Nanobody recognition of an ABM domain-containing protein

The surface covered by the nanobody lay on an ABM domain-containing protein from Alphaproteobacteria. It ran from a helical stretch through a loop and onto a strand, and presented a mixture of aliphatic, aromatic and charged side chains.

Target sequence: MTIPPSDQVQLVAYLVAKPGQEQALTDAITGIVPAVLTEPGCLAYSAHVSREHPGTIVMYEVWQDQAALDAHAKGASFTGLAAQFDTLLGEPLRIDLLRRIA

Starting nanobody sequence: EVQLVESGGGVVQPGGSLRLSCAASGFTILYRFLYWYRQAAGIERELIASIDTVDDTKYVKSVKGRFTISRDNSENTMYLQMNSLRAEDTGLYYCATAGQWGFSSPPPTHWGQGTLVTVSS

The two are predicted to dock like this:
């Protein structure tokens, strides 16, 4: 088992739906996943529903480097999703940057 | 602990330039609106520059064309390049960020302590 290259950016994002918007948030996120997976430098992009906190989607993402993540943040898939956040999210988007240790 | 720390302020003559830096720690500036405010003595802080989550920038009229806001997500730092400085640019300069994504033009949630810029001959 090897440590990934030091350039990689790994993160978890927490998206908490407004009450009543849980399915809409899920649909919006799942709708972009195939396109995001084809973006240059996307190494992992998966959406998960929290079993302990209903209405929370947890993204696990790995990007080849910061430039790839920056491009994603400006790309049509993410900006299209983010344009819906005022309607869909009940709390601020939260991002935890990760460093792999095993 | 969440912090924003400004640096780069100082005394400069009219027509001069300064580059302000704002280093973030304890959180990432990724996907955040970033702001520079300034405050002259006895006046409320005024927003002078903003950069959104896709690097679209906006400036108040008095600084447009002279000041440039930018960000470097890999260094978790934002900047304000100030050129053609004037006496009226004197004041305390604050960086700020919104802690939210998904809200248009959100109010700041994190503030720096400020760095003083003095423009005098």
């Amino acid at each position: 088992m090897t440590i990934p290259p030091s350039d990689q950016v790994q993160l978890v994002a927490y998206l908490v739906a407004k009450p009543g918007q849980e399915q809409a948030l899920t649909d919006a996120i799942t709708g972009i996943v195939p396109a995001v997976l084809t973006e240059p430098g996307c190494l992992a992009y998966s959406a998960h529903v929290s079993r302990e906190h209903p209405g929370t989607i947890v993204m696990y993402e790995v990007w080849q480097d910061q430039a790839a993540l920056d491009a994603h943040a400006k790309g049509a898939s993410f900006t299209g999703l983010a344009a819906q956040f005022d309607t869909l999210l009940g709390e601020p988007l939260r991002i935890d940057l990760l460093r792999r240790i095993a | 602990e969440v912090q924003l720390v400004e640096s780069g302020g100082g005394v400069v003559q009219p027509g001069g330039s300064l580059r302000l830096s704002c280093a973030a720690s304890g959180f990432t500036i990724l996907y955040r609106f970033l702001y520079w405010y300034r405050q002259a003595a006895g006046i409320e802080r005024e927003l002078i520059a903003s950069i959104d989550t896709v690097d679209d920038t906006k400036y108040v009229k008095s600084v447009k064309g002279r000041f440039t806001i930018s960000r470097d997500n890999s260094e978790n730092t934002m900047y304000l390049q100030m050129n053609s400085l004037r006496a009226e640019d004197t004041g305390l300069y604050y960086c700020a960020t919104a802690g939210q994504w998904g809200f248009s033009s959100p109010p700041p949630t994190h503030w720096g302590q400020g760095t003083l810029v003095t423009v005098s001959s």

Residues are numbered sequentially along each chain, without an antibody numbering scheme. All structures and outcomes described here were computed, and none was checked by experiment. Each mutant was compared with the parent sequence, meaning the best design up to that point. The starting nanobody could not be placed on the target with confidence.

(1) The substitution G102→E in the binder's CDR3 was predicted to impair binding. Neither version had a reliable placement, so no contact could account for the result. The glycine was retained.

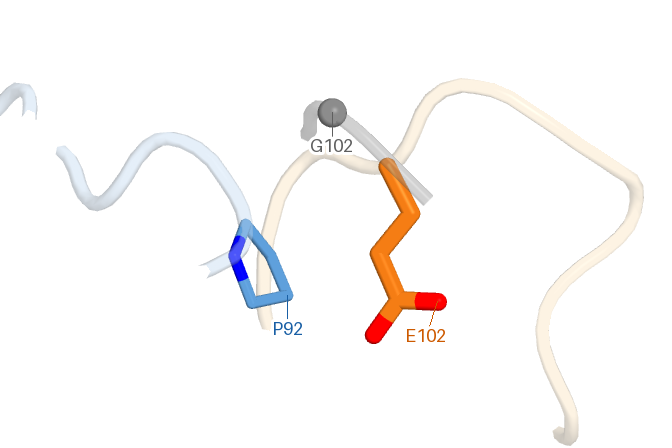
G102→E near target P92, with the earlier binder laid onto the mutant's pose, the old residue in gray, the new one in orange and target residues in blue. Throughout, dashed lines are the polar contacts of just the one model drawn; only those that persist from model to model count as bonds in the text.

(2) A mutant combining Y31→M in CDR1 with W101→L in CDR3 scored below the parent sequence and was dropped. Both substitutions exchanged an aromatic ring for a smaller hydrophobic group. The binding mode remained unresolved, and their separate effects were unknown.

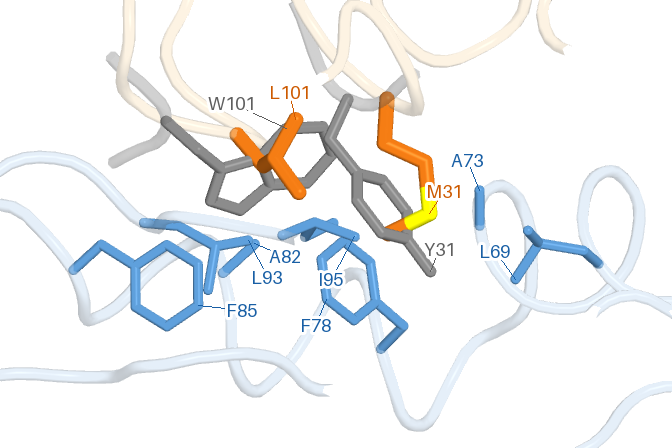
Y31→M and W101→L, with target residues including A73, F78, F85 and L93.

(3) With Q100→I and W101→I in CDR3, the nanobody outperformed the parent sequence in silico, and a well-defined complex emerged. Binder I100 rested against target F85 and L93 and formed a main-chain hydrogen bond with L93. Binder I101 lay along target E91 and P92, its backbone bonded to that of D86. A nonpolar side chain at position 100 plausibly suited these greasy neighbours better than a glutamine amide, although the substitutions were not tested apart. Both were carried forward.

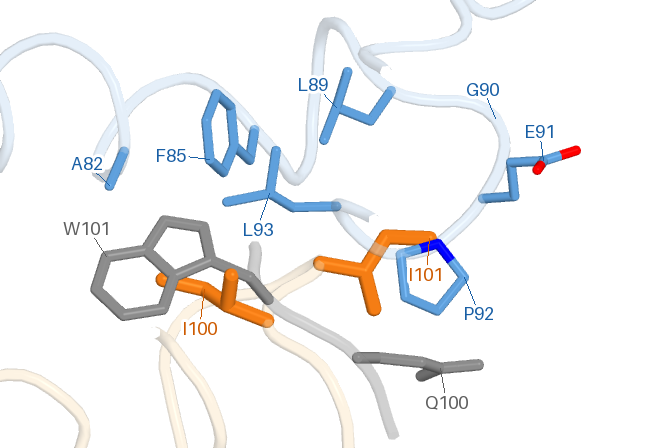
Q100→I and W101→I, with target A82, F85 and the segment from L89 to L93.

(4) D55→R in CDR2 was predicted to be strongly deleterious. In the parent sequence, binder D55 lay against target K74 and formed a salt bridge with it, whereas the mutant had no dependable placement. Arginine would set one positive charge against another, a likely reason for the loss. The aspartate stayed.

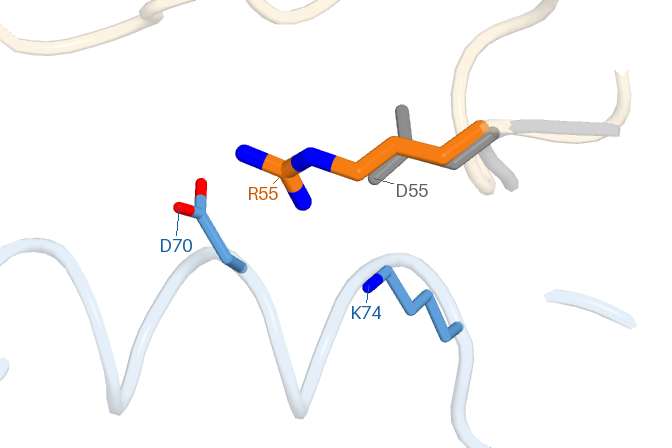
D55→R laid onto the parent's pose, with target D70 and K74.

(5) The CDR3 mutant G99→W scored far below the parent sequence and was discarded. Binder G99 had only grazed target P92, yet with tryptophan the complex was no longer well defined. The position may have lacked room for an indole ring, or the loop may have needed glycine's backbone freedom.

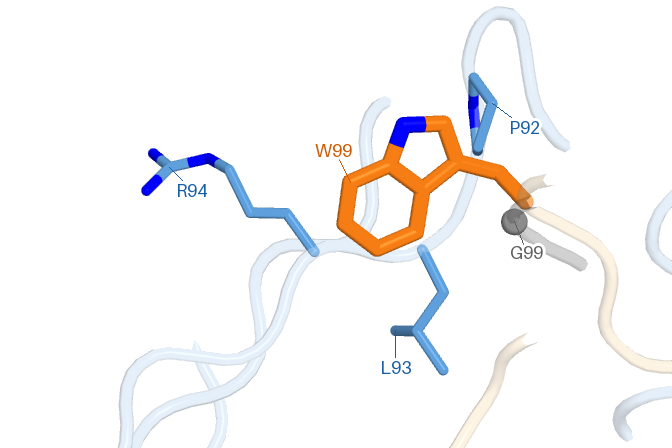
G99→W laid onto the parent's pose, with target P92, L93 and R94.

(6) F103→T in CDR3 was predicted to improve binding greatly. The phenylalanine had simply leaned on target A83. Threonine kept that contact and also reached target D86, hydrogen bonding to it through both backbone and side chain. A small hydroxyl-bearing residue appeared to suit this acidic neighbour better than a large nonpolar ring did. T103 entered the parent sequence.

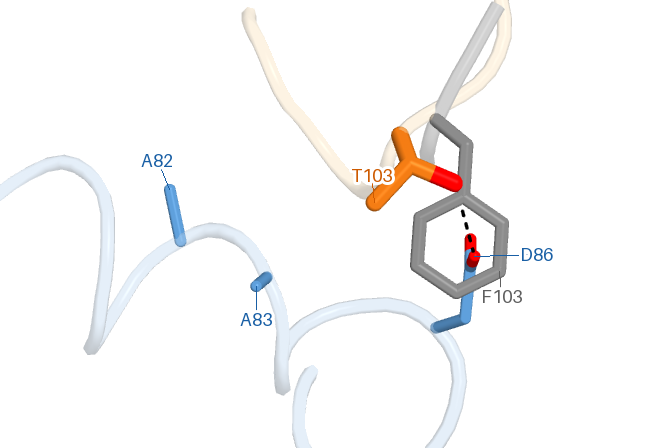
F103→T, with target A82, A83 and D86.

(7) The CDR1 pair L30→D and Y31→F was markedly inferior by the score. Binder L30 had nestled against target L69 and L97, which aspartate merely brushed. F31 preserved the tyrosine's contacts with target A73, F78, L93 and I95 and added L69 and H72. Elsewhere, binder I100 gained target F78, while T103 lost its packing and backbone hydrogen bond with target D86. Placing a carboxylate among leucines was the more obvious liability, but a cost from removing the tyrosine hydroxyl could not be excluded. Neither substitution was kept.

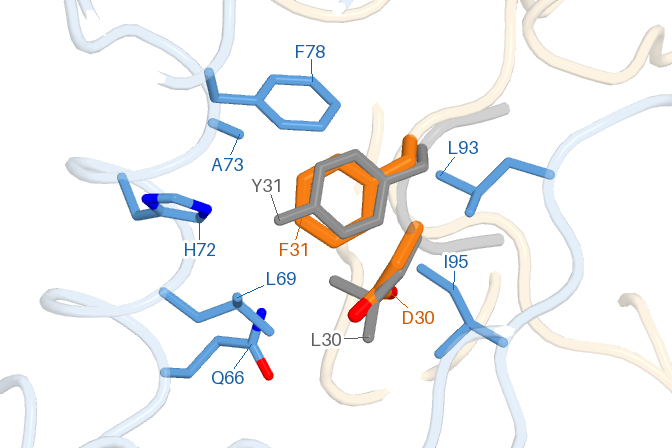
L30→D and Y31→F, with target residues including L69, H72, F78 and I95.

(8) Introducing I100→L and I101→K together was predicted to be beneficial. Binder L100 retained the contacts with target F85 and L93, including the main-chain hydrogen bond, and extended to F78. Binder K101 still covered target E91 and P92, but also lay along L89 and G90 and hydrogen bonded to the L89 backbone. It showed the main-chain bond to target D86 seen in mutant 3 as well. On the debit side, it approached the like charge of target K18, and binder T103 loosened against D86. Leucine's different branching and lysine's long reach may each have helped, and both passed into the parent sequence.

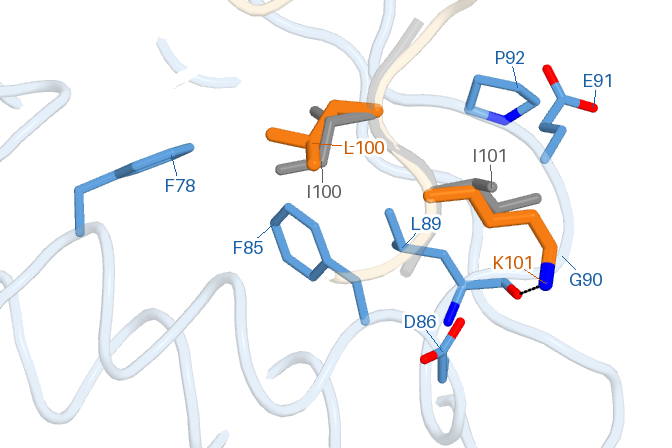
I100→L and I101→K, with target F78, F85, D86 and the segment from L89 to P92.

(9) The mutant carrying Y31→N and K101→Q underperformed severely in silico and was not retained. It could not be positioned reliably. Asparagine was probably too small and polar to replace the binder's ring against target A73, F78, L93 and I95. Glutamine removed the charge near target K18 but may also have given up lysine's hold on the target loop, so the loss could not be assigned to either substitution.

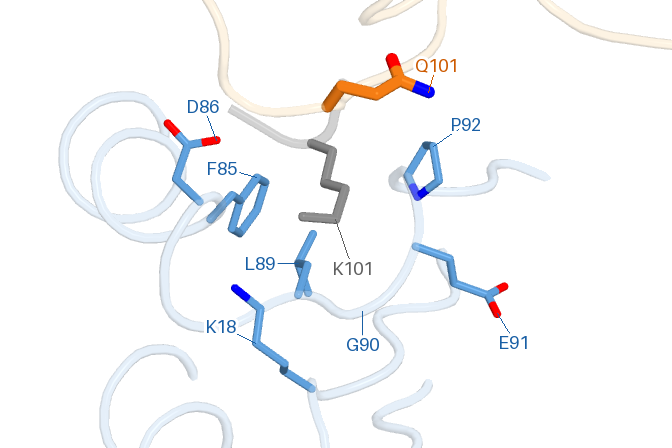
K101→Q laid onto the parent's pose, with target residues including K18, D86, L89 and E91.

(10) D55→S was predicted to impair binding sharply, and D55 remained. The salt bridge and packing with target K74 disappeared, and serine found no lasting contact in their place. Since a neutral residue was also costly, the result for mutant 4 probably reflected lost attraction and not repulsion alone.

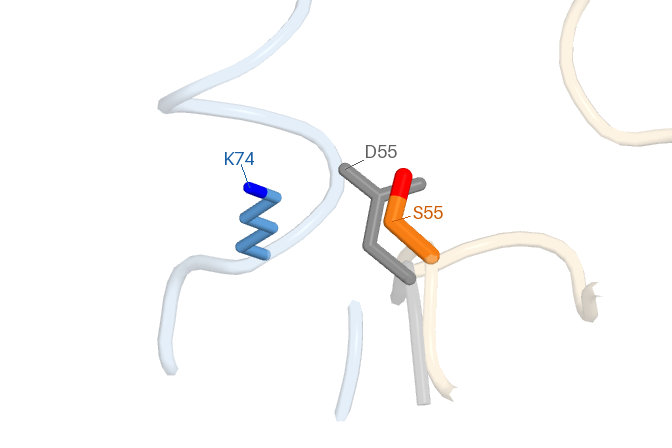
D55→S, with target K74.

(11) Combining D55→R with L100→I gave a mutant that scored far below the parent sequence and was set aside. No trustworthy binding mode remained. The pair removed the acidic partner of target K74 and replaced the leucine that reached target F78. Isoleucine had supported a defined complex earlier, whereas arginine had been damaging alone, so charge reversal was the likelier cause.

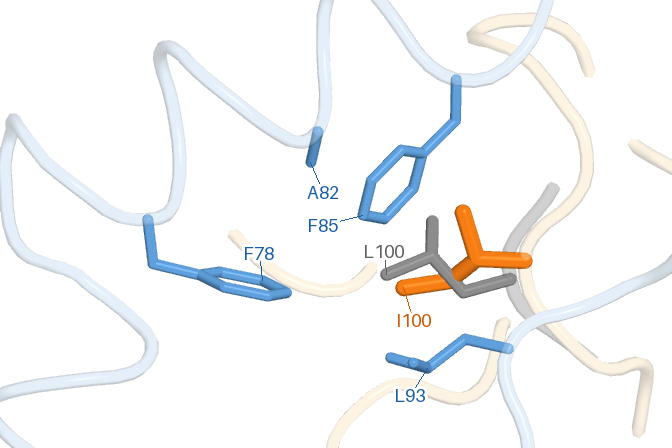
L100→I, with target F78, A82, F85 and L93.

(12) G99→W together with L100→E was predicted to be highly deleterious, and neither was adopted. The nanobody shifted on the target. Binder W99 met target V9 and Q66 instead of P92, while E100 kept none of leucine's contacts with F78, F85 and L93. Binder T28 and L30 lost target L97, although L30 gained I95, and framework N73 lost target Q66. Added bulk at position 99 and a charge facing the hydrophobic patch could each have driven the displacement.

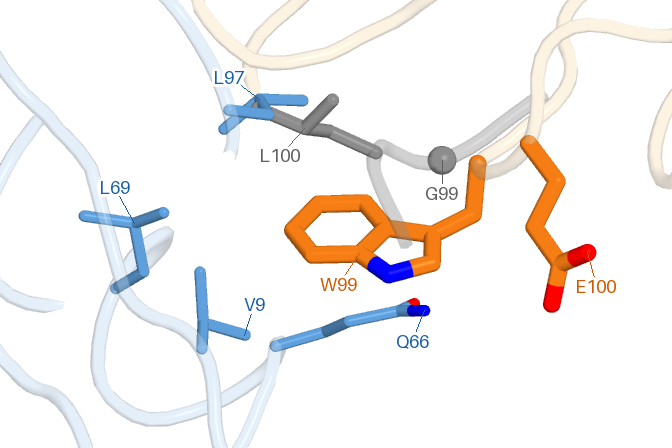
G99→W and L100→E, with the earlier binder laid onto the mutant's pose beside target V9, Q66, L69 and L97.

(13) By the score, Y31→R was greatly inferior to the parent sequence. Arginine lost target A73 but still lay against F78, L93 and I95 and formed a salt bridge with E61, while binder L30 gained target I95. These contacts alone did not explain so large a drop. Possibly the ion pair could not repay the cost of burying a charge where an aromatic ring had fitted. Tyrosine was kept.

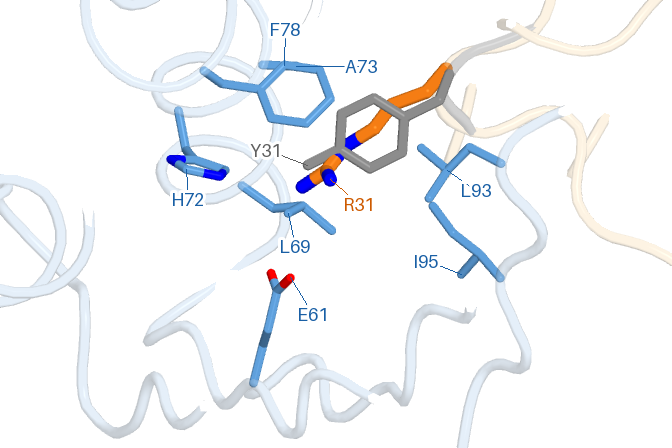
Y31→R, with target residues including E61, A73, F78, L93 and I95.

(14) The CDR3 substitutions G102→Y and T103→H underperformed by a wide margin in silico and were dropped. In the parent sequence, binder G102 skimmed target F85 and D86, and T103 by now made only light contact with A82, A83 and D86. Tyrosine scarcely reached D86, and histidine settled against A83. Such modest contact changes left the result unexplained, although the larger residues may have strained the loop.

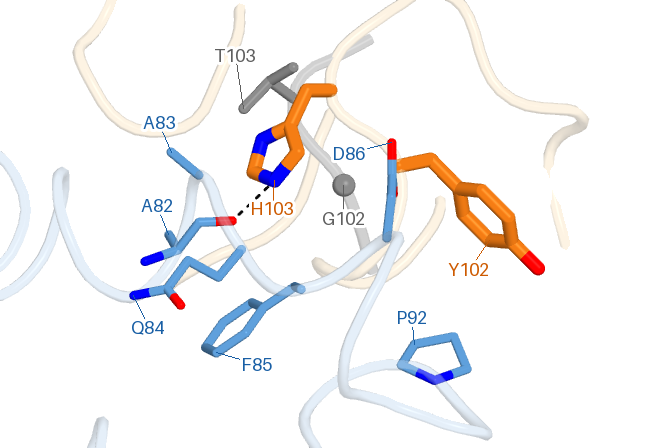
G102→Y and T103→H, with target A82 to D86 and P92.

(15) T28→L in CDR1 with V54→W in CDR2 scored below the parent sequence and was not carried forward. Binder V54 had contacted only target K74. Tryptophan added F78 and A82, along with hydrogen bonds to T79 and the A73 backbone. Binder L30, Y31 and N73 also gained target A73, L69 and D70, respectively. However, binder position 28 kept target L97 but lost I95, L30 lost target L97, and D55 no longer lay against target K74. The new contacts seemingly did not compensate for those they displaced, and neither substitution was assessed alone.

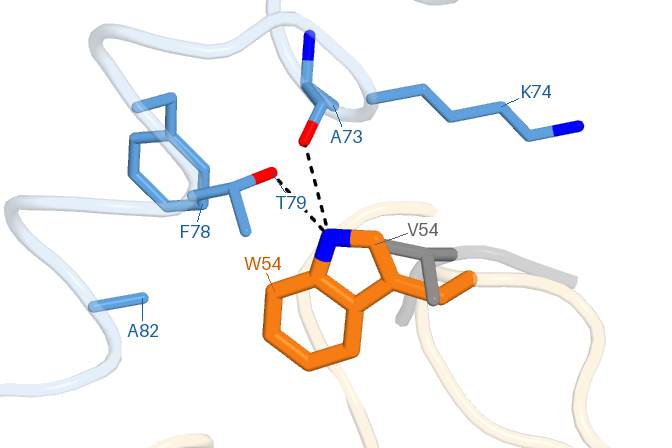
V54→W, with target A73, K74, F78, T79 and A82.

(16) G102→D was predicted to impair binding severely, and the glycine stayed. Its glancing contacts with target F85 and D86 gave way to an uncertain placement of the whole nanobody. Repulsion from D86 may have contributed, as it may have for glutamate. The tyrosine-containing mutant had also fared poorly, however, so a need for glycine's small size or flexibility was the more general interpretation.

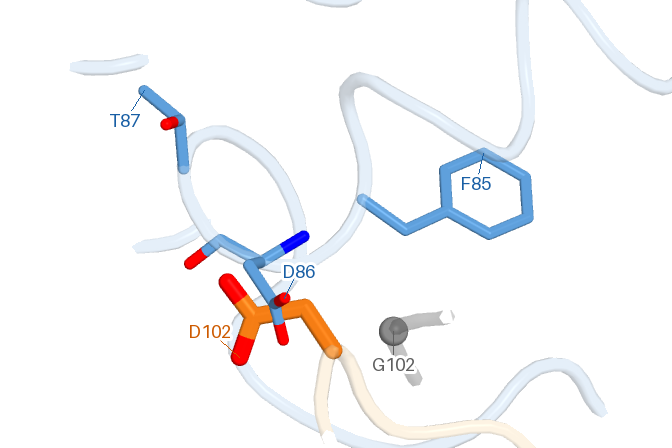
G102→D laid onto the parent's pose, with target F85, D86 and T87.

The best design overall was mutant 8, which differed from the start by Q100→L, W101→K and F103→T. It scored far above the starting nanobody, and its interface was predicted with confidence.

Final nanobody sequence: EVQLVESGGGVVQPGGSLRLSCAASGFTILYRFLYWYRQAAGIERELIASIDTVDDTKYVKSVKGRFTISRDNSENTMYLQMNSLRAEDTGLYYCATAGLKGTSSPPPTHWGQGTLVTVSS

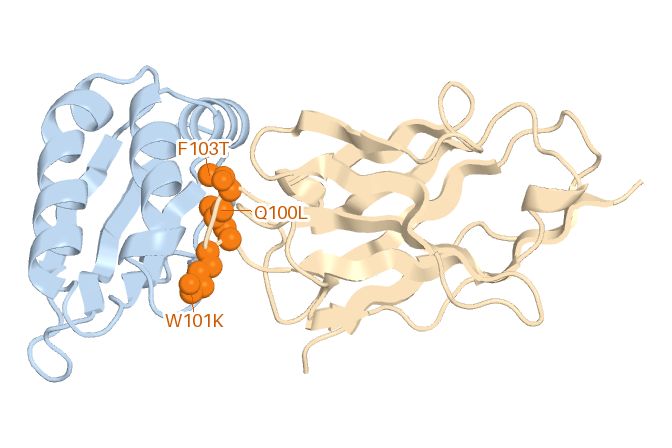
The whole final complex, with the target in pale blue, the binder in pale orange and the side chains that differ from the start as orange spheres.

The predictions favored a binder that covered the target's hydrophobic surface with uncharged, largely nonpolar side chains. An aromatic residue at binder position 31 and an aliphatic one at 100 shared target F78 and L93, with L100 also meeting F85 and bonding to the L93 backbone. Binder T28 and L30 extended this cover across target L69, I95 and L97. Around that centre, the favored arrangement placed an acidic residue at 55, supported by V54, against target K74, and framework N73 and S74 against target Q66, with N73 hydrogen bonded to target D70. A long side chain at binder position 101 suited the target loop from L89 to P92, and a small polar one at 103 suited the neighbourhood of target D86.

The predictions disfavored removing or reversing the charge at binder position 55, replacing the glycines at 99 and 102, and introducing a charge at 31. Paired substitutions suggested the same caution about charges at 30 and 100. Extra contacts were not favored when they came at the expense of the hydrophobic fit or the pairing with target K74.